Researcher: What surface does this minibinder cover on the Caulobacter TfoX/Sxy family protein?

Target: MAVSESIKEQARALFSALGPVRVKPMFGGAGVYIDETMFALIADEEIYLKVDDQTEDAFDAAGCEPFVYETKHGSNTSMRYRRLPEAALDDAEAALGWGRLALEAAFRARAGKRGGRKARPKSDPGLLISGPWEQNED

Starting binder: MSRRERILEEFEKAIPQIVEKAVADKDVRRWLLANFLEIGEKELTPEEYRRALKKLARELRKAAQ

A model of the two together, with the target as the first chain:
């Protein structure tokens, strides 16, 4: 149930430029908030970012695995959350960009309901650090 | 202050996280509910678990109307 101070500090550091980050304990992990909007979660010492129909393909193209948990019936339930791209752990600009996408998805979700649409194979797989918001990679 | 007391307090704190739509999205609330059921069955005595489930059910009904 406890989340390490190390991963909590990392989440704060990675996303602080987006706004005042708060990490709040949750049963089984932690929620990562800016103001009152949760845009990421921490589980098993990993950071997972919220996605939606507009952003999911970018995360999938970067190879970000979905957050999955088991129910009592043994079925795996995937959530609309993706592991933070590994490259972003050491690249503050990249982390901020991914965090912005997650925050936007979270704002859209709070503003309205979403029909679930499952992720499908990406049209442009293989570029792990080149997201749709990538600016200067020649 | 005991380990037992800390565990019980965590279950109490989890109830609003599961129930309140403003706290987390639907996916997260479902995940927290799954944790509540699994961890509760493993870590609580049968009496404690029944009490925790009863409180959760009451709060869910209040939130539904």
């Amino acid at each position: 149930m406890a989340v390490s101070e190390s991963i909590k500090e990392q989440a704060r550091a990675l996303f602080s430029a987006l706004g005042p980050v708060r990490v709040k304990p949750m049963f089984g992990g932690a929620g990562v908030y800016i103001d009152e909007t949760m845009f990421a979660l921490i589980a098993d010492e990993e950071i997972y970012l919220k996605v939606d129909d507009q952003t999911e393909d970018a995360f999938d193209a970067a190879g970000c695995e979905p957050f999955v948990y088991e129910t009592k019936h043994g079925s795996n339930t995937s959530m609309r959350y993706r592991r933070l791209p590994e490259a972003a752990l050491d690249d503050a600009e990249a982390a901020l960009g991914w965090g912005r996408l997650a925050l936007e998805a979270a704002f859209r979700a709070r503003a309205g309901k979403r029909g679930g649409r499952k992720a499908r194979p990406k049209s442009d797989p293989g570029l792990l650090i080149s997201g749709p918001w990538e600016q200067n990679e020649d | 202050m005991s380990r037992r007391e800390r565990i019980l307090e965590e279950f109490e704190k989890a109830i609003p996280q599961i129930v309140e739509k403003a706290v987390a999205d639907k996916d997260v609330r479902r995940w927290l509910l799954a944790n509540f059921l699994e961890i509760g069955e493993k870590e609580l005595t049968p009496e404690e678990y029944r009490r925790a489930l009863k409180k959760l059910a009451r709060e869910l009904r209040k939130a539904a109307q």

Modeller: Its first two helices cover a largely hydrophobic stretch of target strands and the loop bearing M26 and F27. All structures and outcomes here are computed, not measured.

Researcher: Before I order V23K, does it hurt binding?

Modeller: Yes, predicted binding suffers. In helix 1, V23's backbone hydrogen-bonds to target Y33, whereas lysine makes no steady contact. Binder K21 picks up Y33, but binder D25 stops packing on target Y81. The starting design remains the parent.

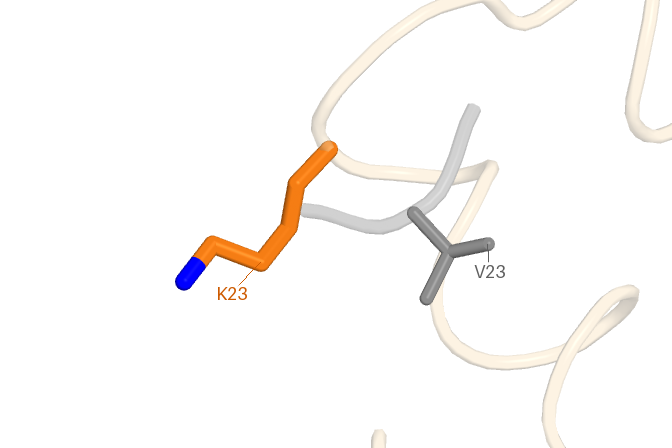
V23K, old binder overlaid on the new pose, with no target residue near enough to draw; close-ups show old side chains gray, new ones orange and target residues blue. The close-ups each come from a single predicted structure, whose polar contacts are dashed; the text goes by what most predictions agree on, which may be fewer bonds.

Researcher: Is the Q17D, R29F variant worse than the parent?

Modeller: No, it's predicted to be better and becomes the parent. Position 17, in helix 1, trades hydrogen bonds to the target's P25 and F27 backbone for a salt bridge with its K24. Binder K21 also takes over Y33 from V23. Position 29 makes no steady contact either way, but neither change is isolated.

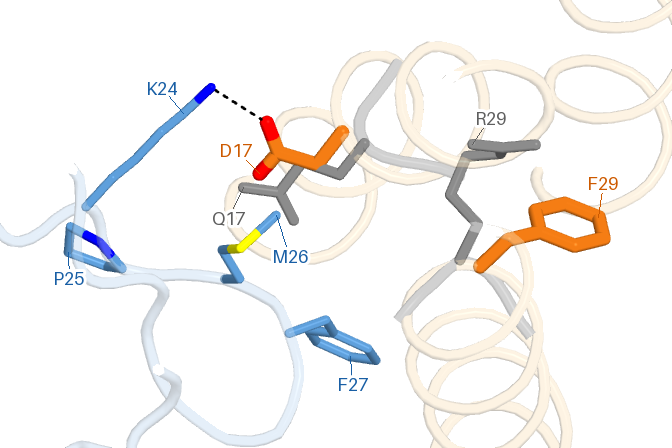
Q17D and R29F with target K24, P25, M26 and F27.

Researcher: Do D17Q and E38I make it stickier?

Modeller: No, less sticky in the prediction. Glutamine recovers its backbone bonds but gives up the salt bridge, plausibly the costlier loss. In helix 2, I38 keeps packing on target T71 and K72 and adds E70, but loses a hydrogen bond to K72's backbone.

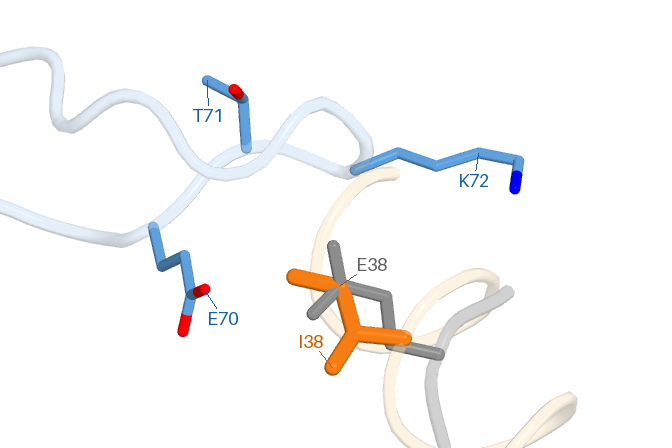
E38I with target E70, T71 and K72.

Researcher: Would W31I with E38Q hurt binding?

Modeller: Yes, predicted binding suffers badly. W31, in helix 2, spreads across target G28, G29, L41, A43, F67 and Y69. The smaller isoleucine keeps only L41 of these, touching M26 and Y81 instead, while Q38 moves to target Y69. The pose shifts, breaking the binder's D17 and D25 salt bridges.

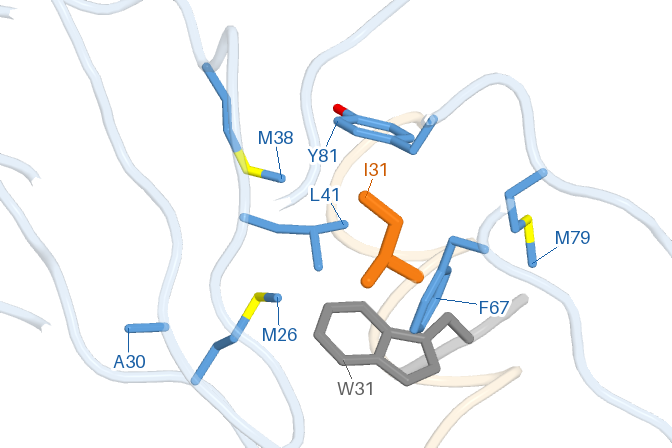
W31I with target M26, L41, F67 and Y81.

Researcher: Is W31N alone worse than the parent?

Modeller: Yes, far worse by prediction. Asparagine touches target F67, Y69 and M79 but abandons the glycines, L41 and A43. That hydrophobic patch seems to need a broad ring.

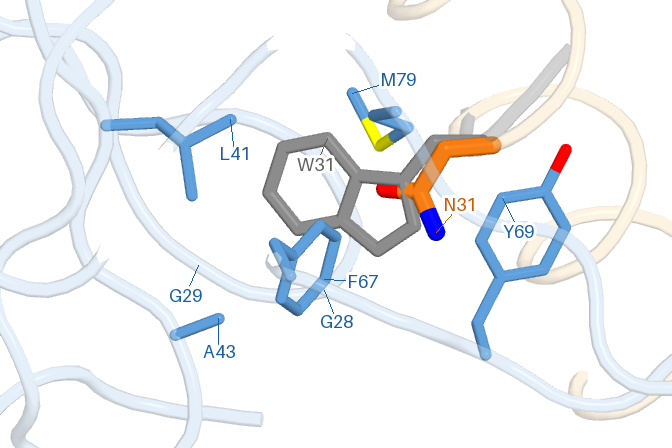
W31N with target G28, G29, L41, A43, F67 and Y69.

Researcher: Do F11Y, K21M and L32F make it stickier?

Modeller: No, the model has it less sticky. Y11 still packs on target F27, but F32 loses that ring and retains only M26. M21 exchanges the hydrogen bond to target Y33 for packing on M38. Either loss could matter.

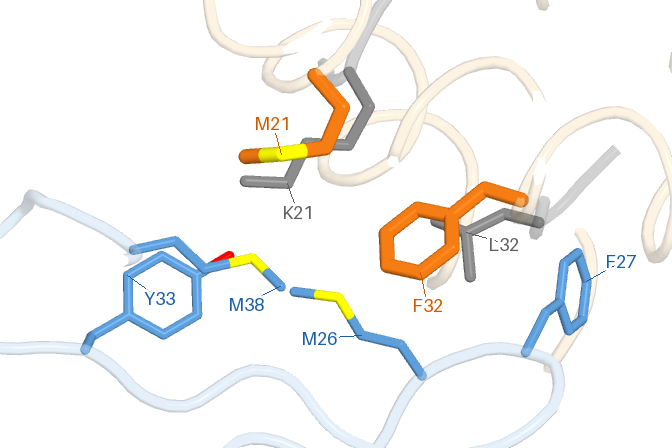
L32F and K21M with target M26, F27, Y33 and M38.

Researcher: Before I order V23K, E38I and I39K together, do they hurt?

Modeller: No, they're predicted to help, and all carry forward. I38 again packs along target E70 to K72, and binder A34 gains T71. K39 rests on target F27 as isoleucine did, presumably through its hydrocarbon stem. Position 23 has no Y33 bond to lose in this parent, which may explain why lysine is now tolerated. No single change can claim the gain.

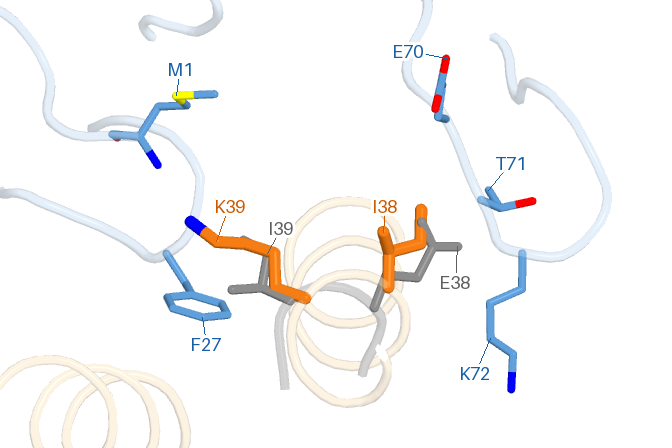
E38I and I39K with target F27, E70, T71 and K72.

Researcher: Is the E10Y, D27E, E41Q variant worse than the parent?

Modeller: Yes, far worse in the model, although Y10 gains packing and backbone hydrogen bonds around the target's F27 loop. The longer E27, early in helix 2, loses target S78 and Y81. Neutral Q41 reduces a salt bridge with target K72 to a hydrogen bond. Those losses may outweigh the new contacts.

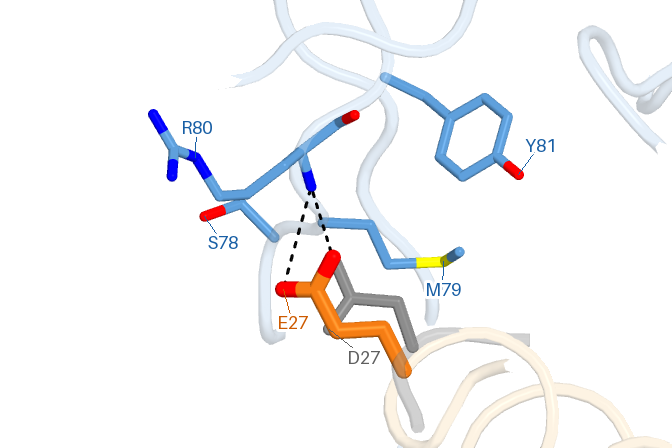
D27E with target S78, M79, R80 and Y81.

Researcher: Do W31M and A34W make it stickier?

Modeller: No, less sticky as modelled. W34 reaches further along the target, to K72, H73 and P132, but M31 leaves the glycines, L41 and A43. The pose shifts and binder D17 loses its salt bridge. A tryptophan one turn along apparently doesn't compensate.

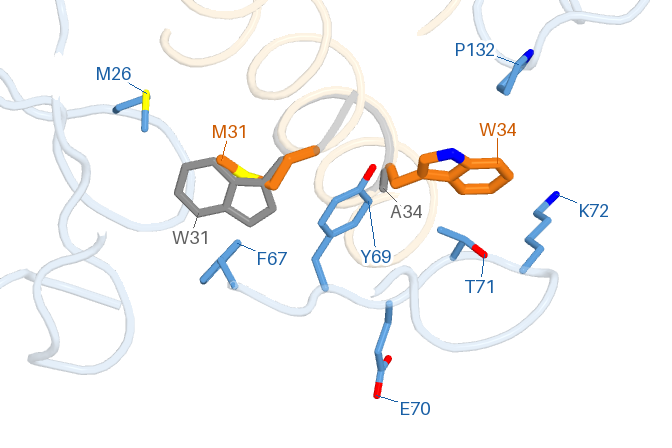
W31M and A34W, old binder overlaid on the new pose, with target F67, Y69, T71, K72 and P132.

Researcher: Would F29R with K39I hurt binding?

Modeller: Yes, predicted binding drops sharply, though both restore starting residues. The binder adopts a different pose, where R29 forms a salt bridge with target D44 and I39 loses F27. Arginine may favor that competing arrangement, but the pair isn't separated.

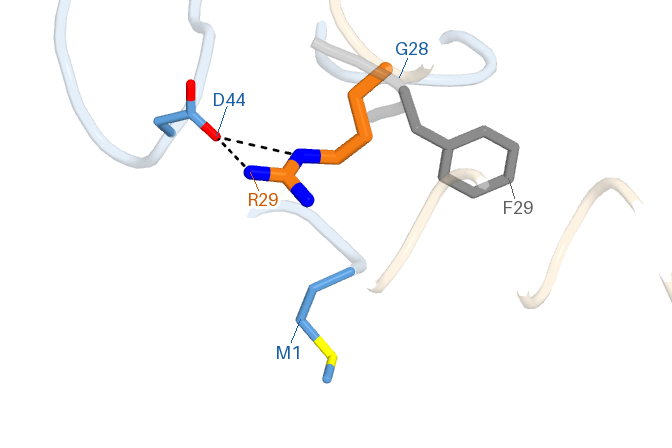
F29R, old binder overlaid on the new pose, with target M1, G28 and D44.

Researcher: Is the V28I, R30M, E41D variant worse than the parent?

Modeller: Yes, it's predicted to be worse. Along helix 2, I28 adds target M79 to M38 and Y81, position 30 still only grazes Y69, and D41 keeps the K72 salt bridge. Binder A34 loses T71, but the contacts offer little explanation.

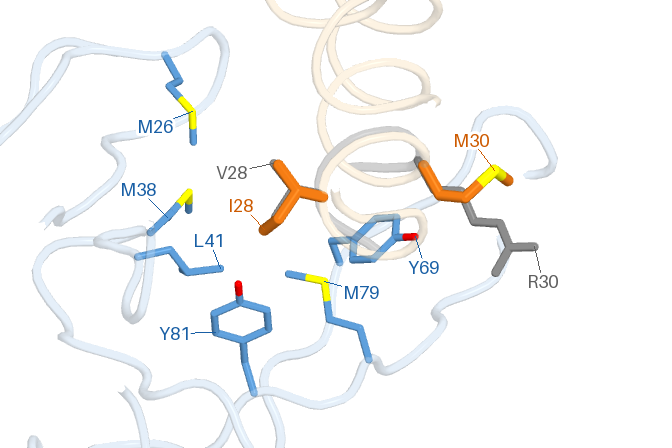
V28I and R30M with target M38, Y69, M79 and Y81.

Researcher: Does A34S make it stickier?

Modeller: Yes, stickier by prediction, so it becomes the parent. Serine keeps alanine's packing on target Y69, gives up T71 and hydrogen-bonds to E70's backbone. A small hydroxyl probably suits this strand because it can reach the backbone without adding much bulk.

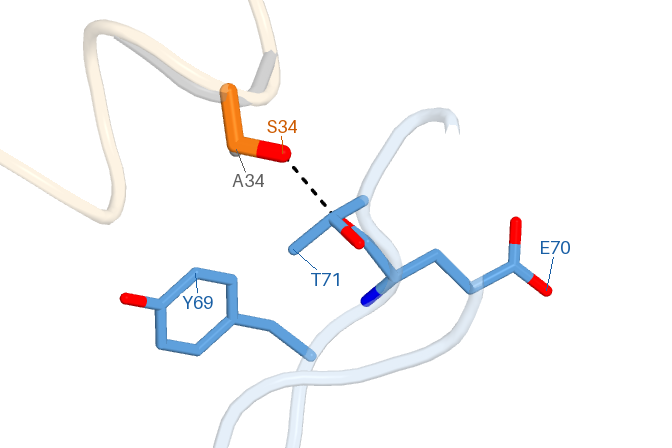
A34S, old binder overlaid on the new pose, with target Y69, E70 and T71.

Researcher: Before I order K21F with A24K, do they hurt?

Modeller: No, they're essentially neutral in the model, and the parent stays. F21 replaces the hydrogen bond to target Y33 with packing on M26 and M38, perhaps an even trade here. Binder position 24 makes no steady contact either way.

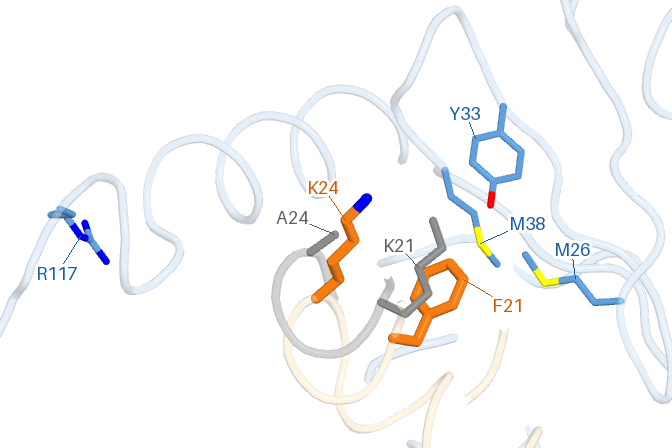
K21F and A24K with target M26, Y33, M38 and R117.

Researcher: Is R6K worse than the parent?

Modeller: No, the predictions are comparable, so R6 stays. This helix 1 position keeps its charge, and neither residue steadily touches the target.

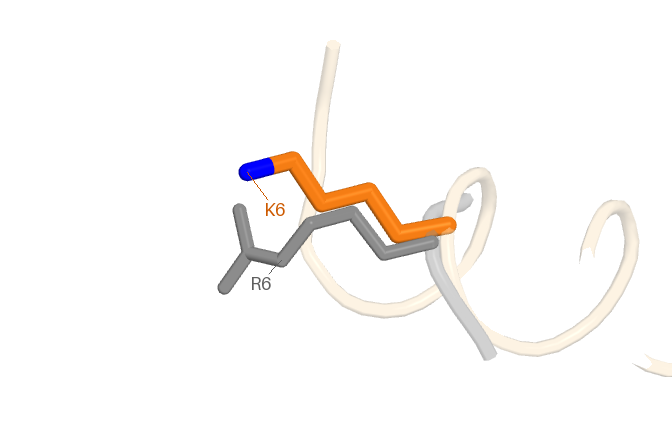
R6K, with no target residue near enough to draw.

Researcher: Does K21F alone make it stickier?

Modeller: No, it's predicted to be far less sticky. F21 makes the same trade as before, but now binder D27 loses target S78 and binder W31 loses A43. Those distant losses may contribute.

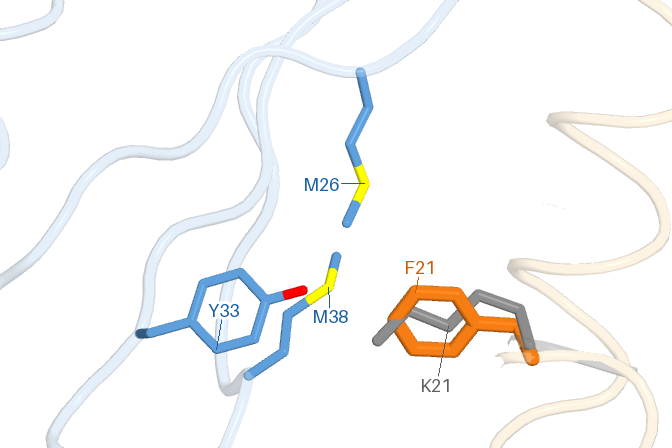
K21F with target M26, Y33 and M38.

Researcher: Would K13E, K21F and R61K together hurt binding?

Modeller: No, the predicted effect is essentially neutral. F21 again packs on target M26 and M38, while binder positions 13 and 61 make no steady contact. The contacts don't explain why K21F fares so much worse alone, so its cost is uncertain.

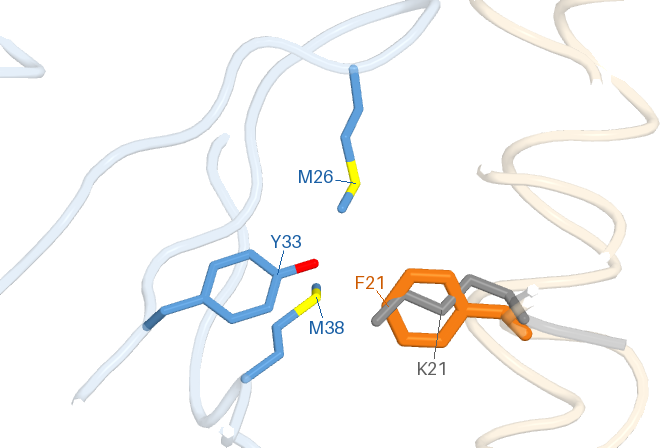
K21F with target M26, Y33 and M38.

Researcher: Which design comes out best overall?

Modeller: The one carrying Q17D, V23K, R29F, A34S, E38I and I39K. It's predicted to bind far better than the start, with a confidently modelled interface.

Final binder: MSRRERILEEFEKAIPDIVEKAKADKDVFRWLLSNFLIKGEKELTPEEYRRALKKLARELRKAAQ

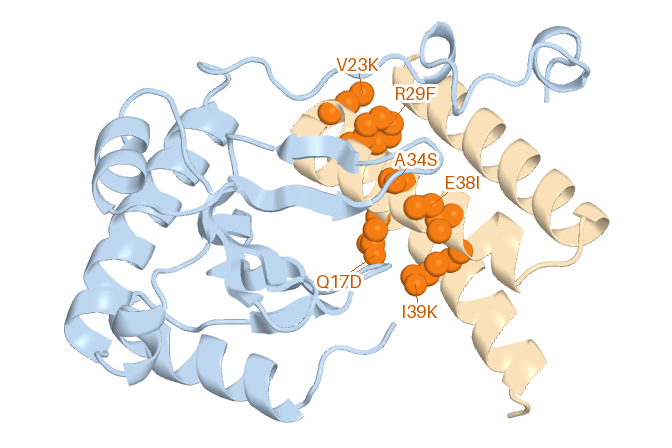
The final complex, target pale blue and binder pale orange, with side chains that differ from the start as orange spheres.

Researcher: What does this target want from a binder?

Modeller: The predictions favor tryptophan at binder position 31, across the target's glycines and hydrophobic strands, and a small hydroxyl at 34 for its E70 backbone. The best design surrounds target F27 with F11, A14, N35, F36 and K39, while V28, L32 and I38 supply further packing.

Around that core, they favor binder acids facing target lysines: D17 with K24, D25 with K50 and E41 with K72. More tentatively, keep the short D27 for target S78 and K21 for target Y33. Avoid shrinking W31, and be wary of combinations that gain contacts but displace the pose or break those salt bridges.